The target was the acyl carrier protein from Agathobacter.

Target sequence: MSTREQLMEILEELRPDIDFENEQALIDDHIMESFDVVALVSSLADEFDITVRPKDLLPKNFNNVDAMVELIERLMEE

Starting antibody Fv, with heavy (HC) and light (LC) chains each numbered sequentially: VH: QVQLVESGGGVVQPGRSLRLSCAASGFTLSDYLMHWVRQTTGKGLEWVAIILRSGRRKYYADSVKGRLTISRDNSKNTLYLQMNSLRVEDTALYYCARQSLIRGKKGEFSFIWGQGTMVTVSS VL: DIQMTQSPSTLSASVGDRVTITCRASQSISSILAWYQQKPGKAPNLLIYKASNLQSGVPSRFSGSGSGTEFTLTISSLQPDDFATYYCQQYGLPSTFGQGTRVEIK

Co-folded model of the target and the binder:
Amino acid sequence: MSTREQLMEILEELRPDIDFENEQALIDDHIMESFDVVALVSSLADEFDITVRPKDLLPKNFNNVDAMVELIERLMEE
Amino acid sequence: QVQLVESGGGVVQPGRSLRLSCAASGFTLSDYLMHWVRQTTGKGLEWVAIILRSGRRKYYADSVKGRLTISRDNSKNTLYLQMNSLRVEDTALYYCARQSLIRGKKGEFSFIWGQGTMVTVSS
Amino acid sequence: DIQMTQSPSTLSASVGDRVTITCRASQSISSILAWYQQKPGKAPNLLIYKASNLQSGVPSRFSGSGSGTEFTLTISSLQPDDFATYYCQQYGLPSTFGQGTRVEIK
């Protein structure tokens, strides 16, 4: 499965009520809350064997699926 | 007009099987989260199962795992509940329900119910 | 599965009363909670979603509050149309309903 497909399964399980594929401002519009981000980061660490550090917790990295995929792939290369 | 119509209920003996159907009209079933919820006479609502939009992920209440199976047929726009090894405790009015997705901060949540189909499990 | 416990199970009230129903989750559910009203012989109607968001068409006398494990539904001034059974639902996965609260005329 691609990084995007794995991410989408995590997101859908976390918040099945959010239309992640079509949202561009998940953080900026408060569609995802801080509780959601904490849970998401934990799932990403486990699934992708990455460390999401405080410096990575920026709205631009989590506002849409494309940005999250880019973050994950960058962190996997480190 | 959005409509959900359940069917396939009836009276069956314990240990038998039944398949419930939920015909959807006015929307594409695979664009939404679809649920089965049941209600016993004189008791409250009990959530039973959900199928997510992809159709690959399904979740069940502990009380029905391994016996009841949610599925759908996109070509018929129909949701199903396969009920095996039925017990007296499964006696209930079974609803299908459609849950909308939230999109944007202005998105409105909705939860649309069918009329229900009665399942009675007795000897 | 997360257990949802409503209190009270039955509530007697008069028209004009302020009514409060509580729902407790066995573990934190953030704000992923809905409230429903059901009258005999009818399917439930959604009143509130995301703990405090009033569904379109629902009278403003209904309000919801809470997060985490403790949630309340309030009817500020009970009307004759409000005698019904009320349910909370946590709509995470797997979902669960509370056992219901029957509001009846005093």

All structures and effects described here were computed, not measured by experiment.

## Trial 1

HC Leu101Met/LC Ser30Phe made no appreciable predicted difference and was not kept. In CDR-H3, the methionine lay against target Ile18 and Asp19, where leucine had covered Asp17 and Asp19. The CDR-L1 phenylalanine packed against target Phe35, which serine had only grazed.

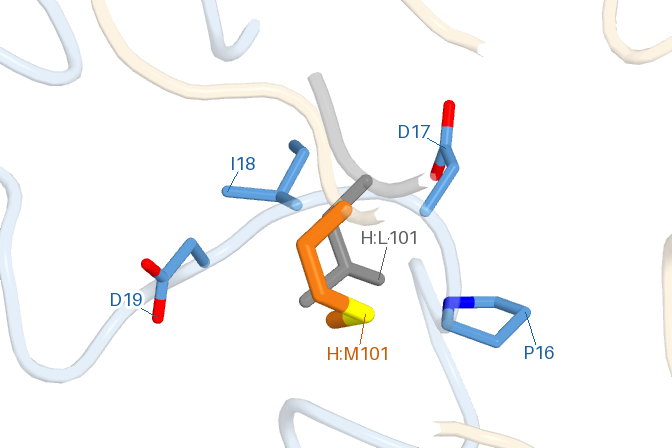
HC Leu101Met beside target Pro16 to Asp19, with the old side chain gray, the new one orange and target residues blue. Throughout, dashed lines are the polar contacts of just the one model drawn; a bond that most other predictions lack is treated as absent in the text.

## Trial 2

HC Leu33Trp/LC Ile32Tyr/LC Leu93Phe gave a predicted loss. Both leucines had rested on target Pro16, and the isoleucine on Arg15. The variant could not be placed reliably; perhaps three aromatics crowded that loop.

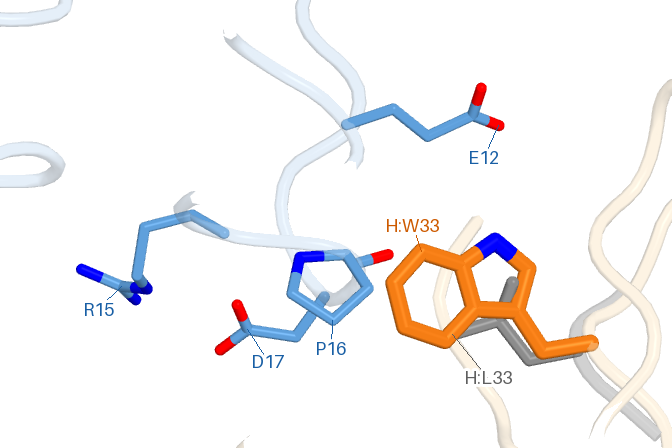
HC Leu33Trp, overlaid on the earlier pose, with target Glu12, Arg15, Pro16 and Asp17.

## Trial 3

With HC Arg57Pro/HC Leu101Ile, the prediction was essentially unchanged, and the starting design remained the current lead. Proline gave up CDR-H2 salt bridges to target Glu9 and Glu13, while isoleucine preserved the packing on Asp17 and Asp19. New contacts, including a backbone hydrogen bond from HC Ser54 to target Glu12, may have compensated.

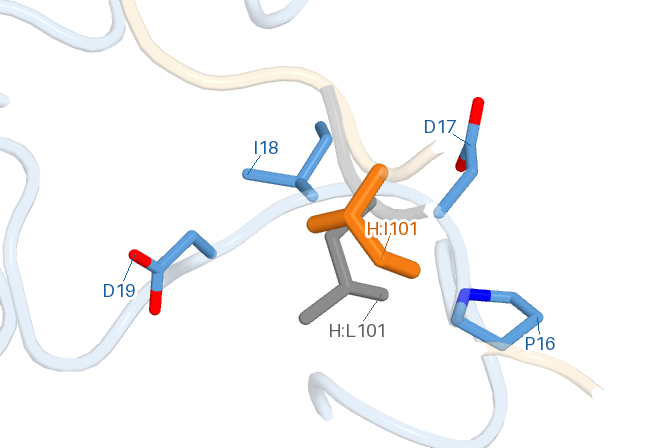
HC Leu101Ile beside target Pro16 to Asp19.

## Trial 4

HC Leu52Met/LC Tyr49Trp produced a large predicted gain and became the current lead. Leucine had covered only target Glu12, whereas the longer, flexible methionine spanned helical Glu9, Glu12 and Glu13, plausibly against their aliphatic stems. The framework tryptophan reached target Asp17, where tyrosine had made no lasting contact.

The pose also shifted. HC Ser54 gained a hydrogen bond to target Glu9 and HC Arg57 a salt bridge to Glu47, while HC Arg53 released Asp19. Neither edit could be credited alone.

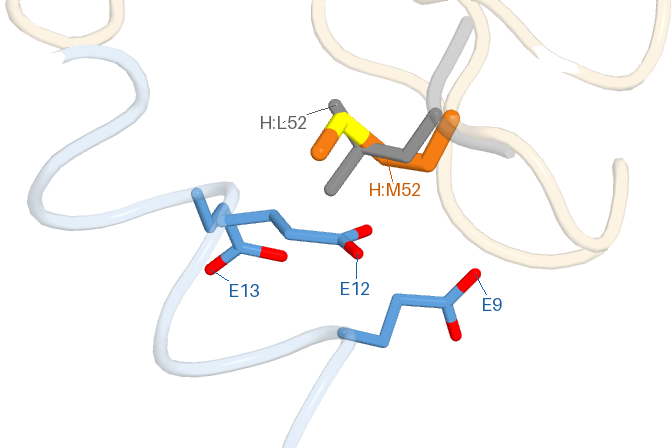
HC Leu52Met, with the old binder overlaid on the new pose, beside target Glu9, Glu12 and Glu13.

## Trial 5

HC Ile102Gly/LC Tyr91Phe was expected to hurt badly. The isoleucine had packed against target Asp17 and Asp19, and the CDR-L3 tyrosine had covered Pro16 and Asp17 while hydrogen bonding to the latter. No dependable pose emerged, possibly because Asp17 lost both a hydroxyl partner and a packing neighbour.

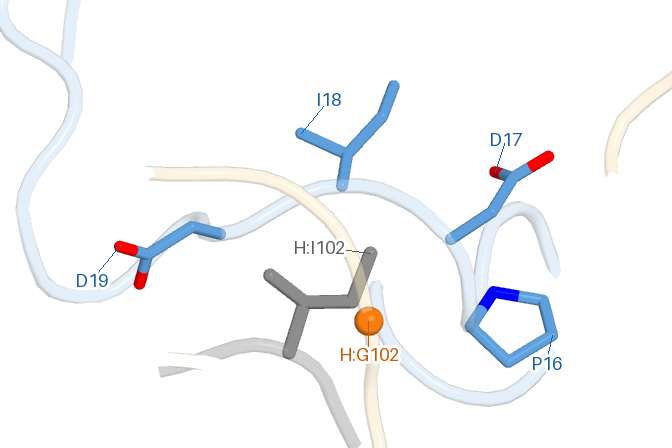
HC Ile102Gly, overlaid on the earlier pose, with target Pro16 to Asp19.

## Trial 6

A large predicted loss followed HC Arg57Ser/HC Tyr59Leu. Arginine had formed salt bridges with target Glu13 and Glu47, and tyrosine had hydrogen bonded to Glu13. The new pose was uncertain, but serine lacks the charge and reach, and leucine has no hydrogen-bond donor on its side chain.

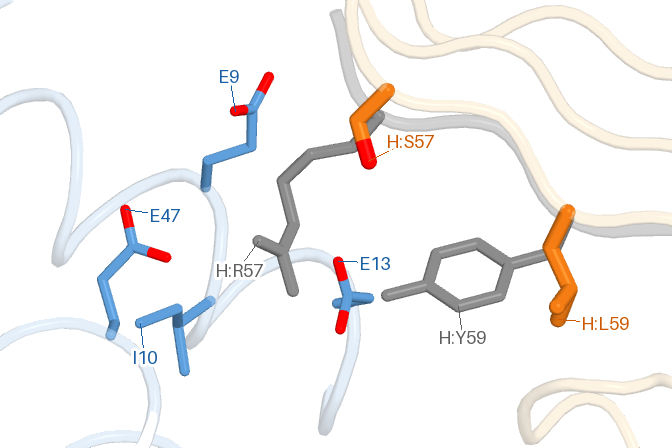
HC Arg57Ser/HC Tyr59Leu, overlaid on the earlier pose, with target Glu9, Ile10, Glu13 and Glu47.

## Trial 7

HC Arg57Gly/HC Leu101Gly/LC Leu93Lys was also expected to hurt severely, and yielded no trustworthy pose. The edits removed the arginine's salt bridges, HC Leu101's faint contacts with target Glu12 and Pro16, and the LC leucine that lay against Glu13. The arginine, dispensable in trial 3, may have mattered more since the pose shifted.

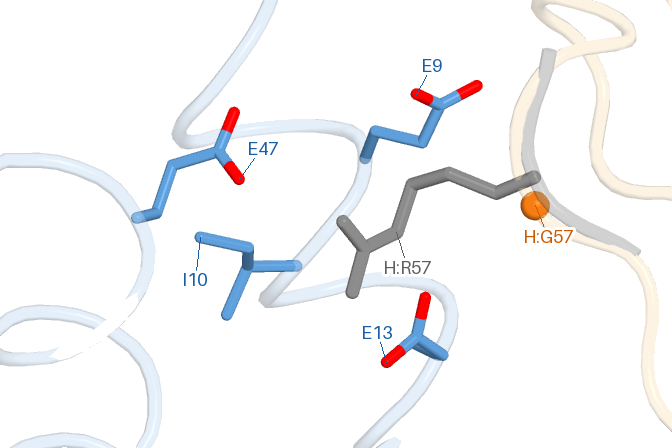
HC Arg57Gly, overlaid on the earlier pose, with target Glu9, Ile10, Glu13 and Glu47.

## Trial 8

For HC Ser54Arg/HC Gly55Glu/LC Lys50Arg, the result was a predicted loss. Neither new CDR-H2 residue engaged the target steadily, so the serine's hydrogen bonds to Glu9 vanished. The LC arginine traded a hydrogen bond to the target Asp17 backbone for a salt bridge to Glu33, still close to the like-charged Arg15. New salt bridges in a shifted pose apparently did not compensate.

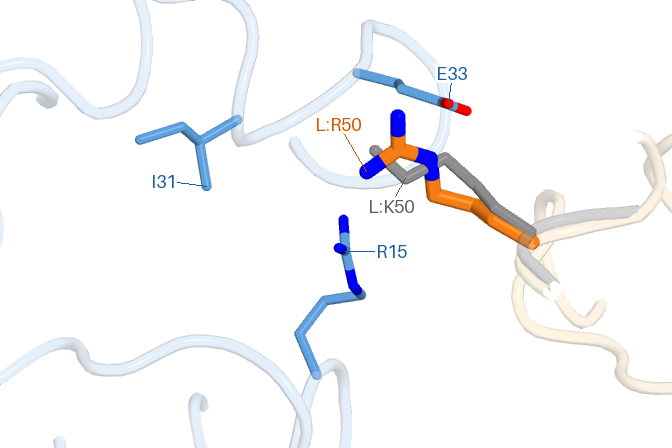
LC Lys50Arg, with the old binder overlaid on the new pose, beside target Arg15, Ile31 and Glu33.

## Trial 9

HC Ile102Gly/HC Phe109Trp brought a large predicted loss. Both original CDR-H3 residues had packed against target Asp17; glycine now only brushed Asp19 and Asn22, and tryptophan Pro16. LC Trp49 also left target Asp17. Although LC Ile32 moved onto it, the grip on this loop seemed looser.

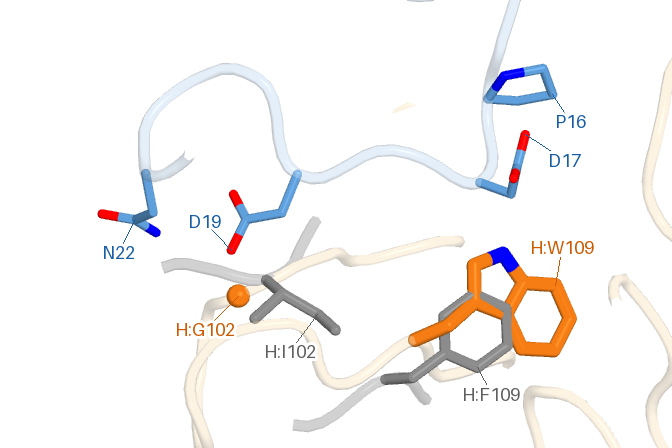
HC Ile102Gly/HC Phe109Trp, with the old binder overlaid on the new pose, beside target Pro16, Asp17, Asp19 and Asn22.

## Trial 10

HC Arg56Tyr/HC Arg57Tyr was expected to hurt greatly. Both arginines had paired with target Glu47, and HC Arg57 also with Glu13. No reliable pose was found, suggesting that neutral rings were poor substitutes for positive charges at this acidic patch.

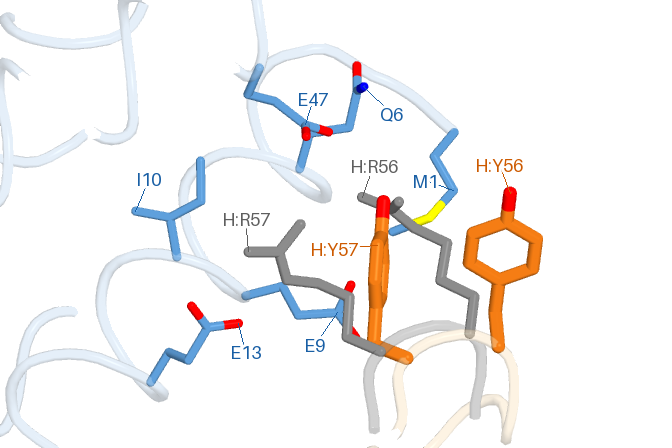
HC Arg56Tyr/HC Arg57Tyr, overlaid on the earlier pose, with target Met1, Gln6, Glu9, Ile10, Glu13 and Glu47.

## Trial 11

HC Leu33Pro/HC Lys106Asp gave a predicted gain and became the current lead. The compact CDR-H1 proline settled against target Glu12, which leucine had only skimmed. Neither residue at HC 106 held a steady contact, so the interface did not explain that edit's role.

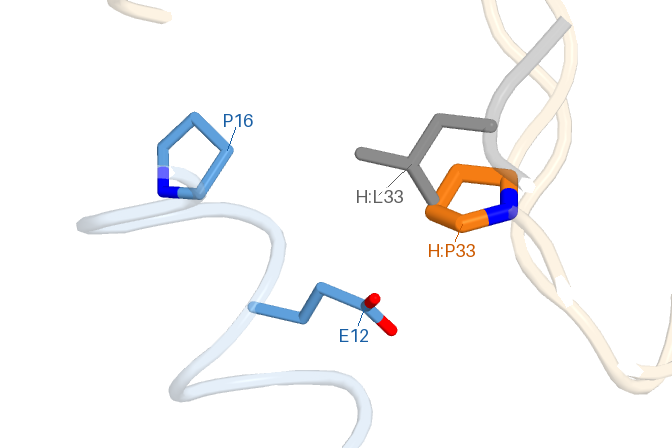
HC Leu33Pro beside target Glu12 and Pro16.

## Trial 12

The prediction for HC Met52Tyr/LC Leu93Phe was a large loss. Methionine had stretched across target Glu9, Glu12 and Glu13, with the leucine also on Glu13. The variant's placement was unresolved; rigid rings may have fitted this helix less well than aliphatic chains.

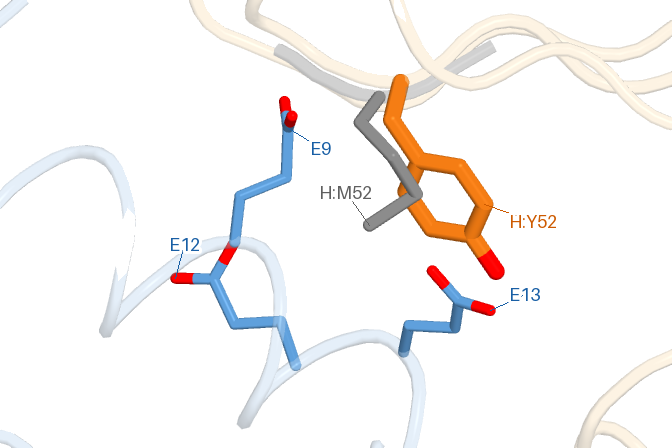
HC Met52Tyr beside target Glu9, Glu12 and Glu13.

## Trial 13

HC Tyr59Arg/LC Ser30Phe was expected to help and took over as the current lead. Arginine replaced tyrosine's hydrogen bond to target Glu13 with a salt bridge. Phenylalanine packed against target Glu33 and Phe35, where serine had made no stable contact. Its appearance in trial 1 without benefit hinted at the arginine's importance, although the pose had since changed.

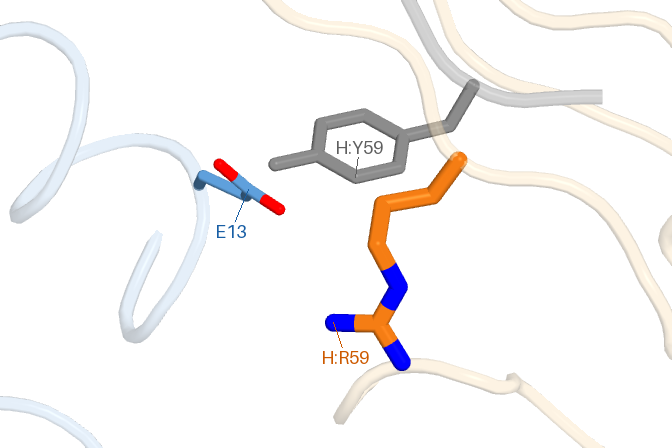
HC Tyr59Arg beside target Glu13.

## Trial 14

HC Arg59Gly/HC Gly104Glu led to a large predicted loss. The salt bridge to target Glu13 disappeared, as did HC Gly104's backbone hydrogen bond to Asp19, whose charge may have repelled the new glutamate. LC Trp49 also lost target Asp17.

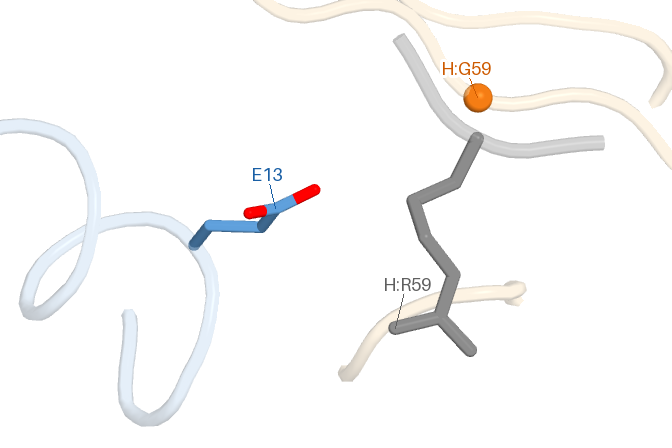
HC Arg59Gly beside target Glu13.

## Trial 15

HC Gln99Lys/LC Leu93Lys was expected to hurt. The HC lysine packed against target Pro16, which glutamine had just grazed, and the LC lysine retained Glu13 while adding a hydrogen bond to Ser43. HC Leu101 lost target Asp17, but the contacts did not clearly explain the outcome.

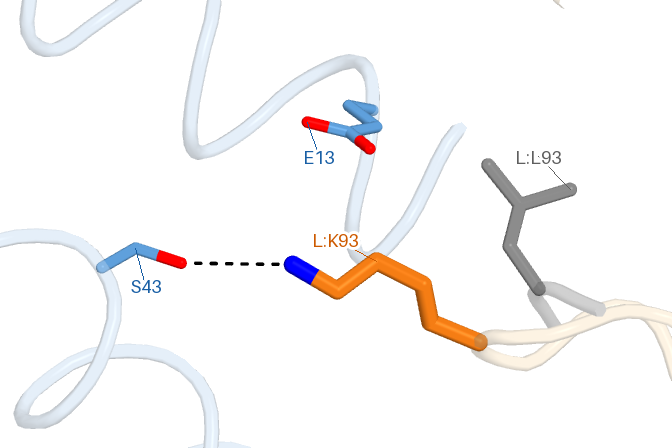
LC Leu93Lys beside target Glu13 and Ser43.

## Trial 16

HC Arg59Lys/HC Leu101Phe/HC Asp106Lys delivered a predicted gain and was kept. HC Lys59 preserved the salt bridge to target Glu13 and also packed against it. Phenylalanine covered target Asp17, Ile18 and Asp19, as leucine had. The restored HC Lys106 reached target Asn22, unlike the aspartate, and the HC Gly107 backbone hydrogen bonded to Asp19. The edits' separate contributions were unresolved.

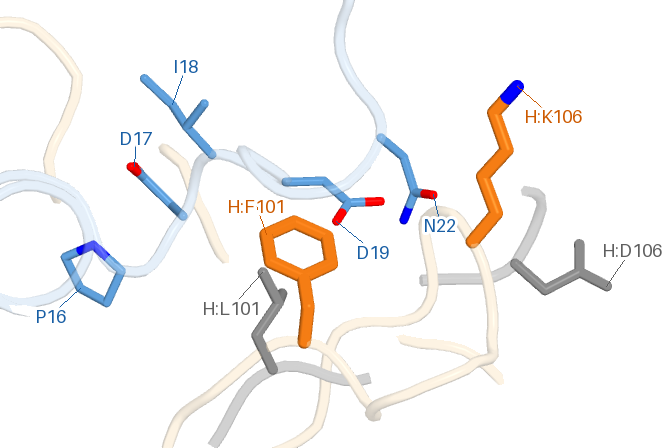
HC Leu101Phe/HC Asp106Lys beside target Pro16 to Asp19 and Asn22.

## What the predictions favored

The best design came from trial 16, a large predicted gain over the start: VH: QVQLVESGGGVVQPGRSLRLSCAASGFTLSDYPMHWVRQTTGKGLEWVAIIMRSGRRKKYADSVKGRLTISRDNSKNTLYLQMNSLRVEDTALYYCARQSFIRGKKGEFSFIWGQGTMVTVSS VL: DIQMTQSPSTLSASVGDRVTITCRASQSIFSILAWYQQKPGKAPNLLIWKASNLQSGVPSRFSGSGSGTEFTLTISSLQPDDFATYYCQQYGLPSTFGQGTRVEIK

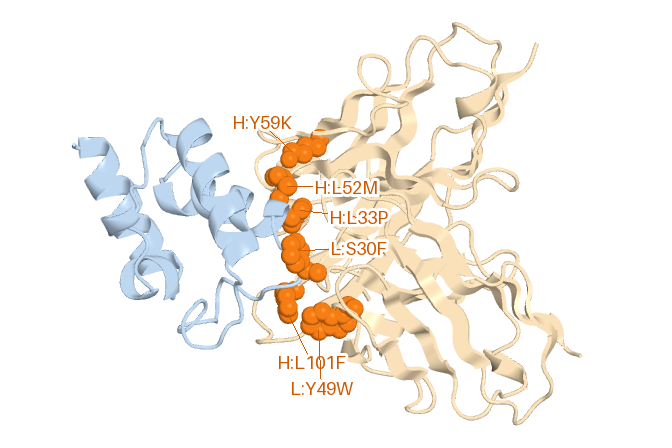
The final complex, with the target pale blue, the binder pale orange and side chains differing from the start as orange spheres.

Against the target's acidic helix at Glu9, Glu12 and Glu13, the predictions favored compact HC Pro33, flexible HC Met52 and hydrogen-bonding HC Ser54. Positive side chains at HC 53, 57 and 59 paired with target Glu12, Glu13, Glu21 and Glu47.

The target loop from Arg15 to Asp19 suited hydrophobic packing supported by hydrogen bonds. LC Ile32, LC Trp49 and HC Phe101 supplied packing, while LC Tyr91 and LC Lys50 bonded to Asp17. LC Phe30 added an aromatic contact with target Phe35.

Since edits always came in groups, the cautions are inferences. In the final binding mode, the predictions disfavored removing charge at HC 57, leucine or glycine at HC 59, glycine at HC 102, and glutamate at HC 104. Aromatics at HC 33, HC 52 or LC 93 appeared only in predicted losses, as did lysine at LC 93, so even this acidic target did not reward positive charge everywhere.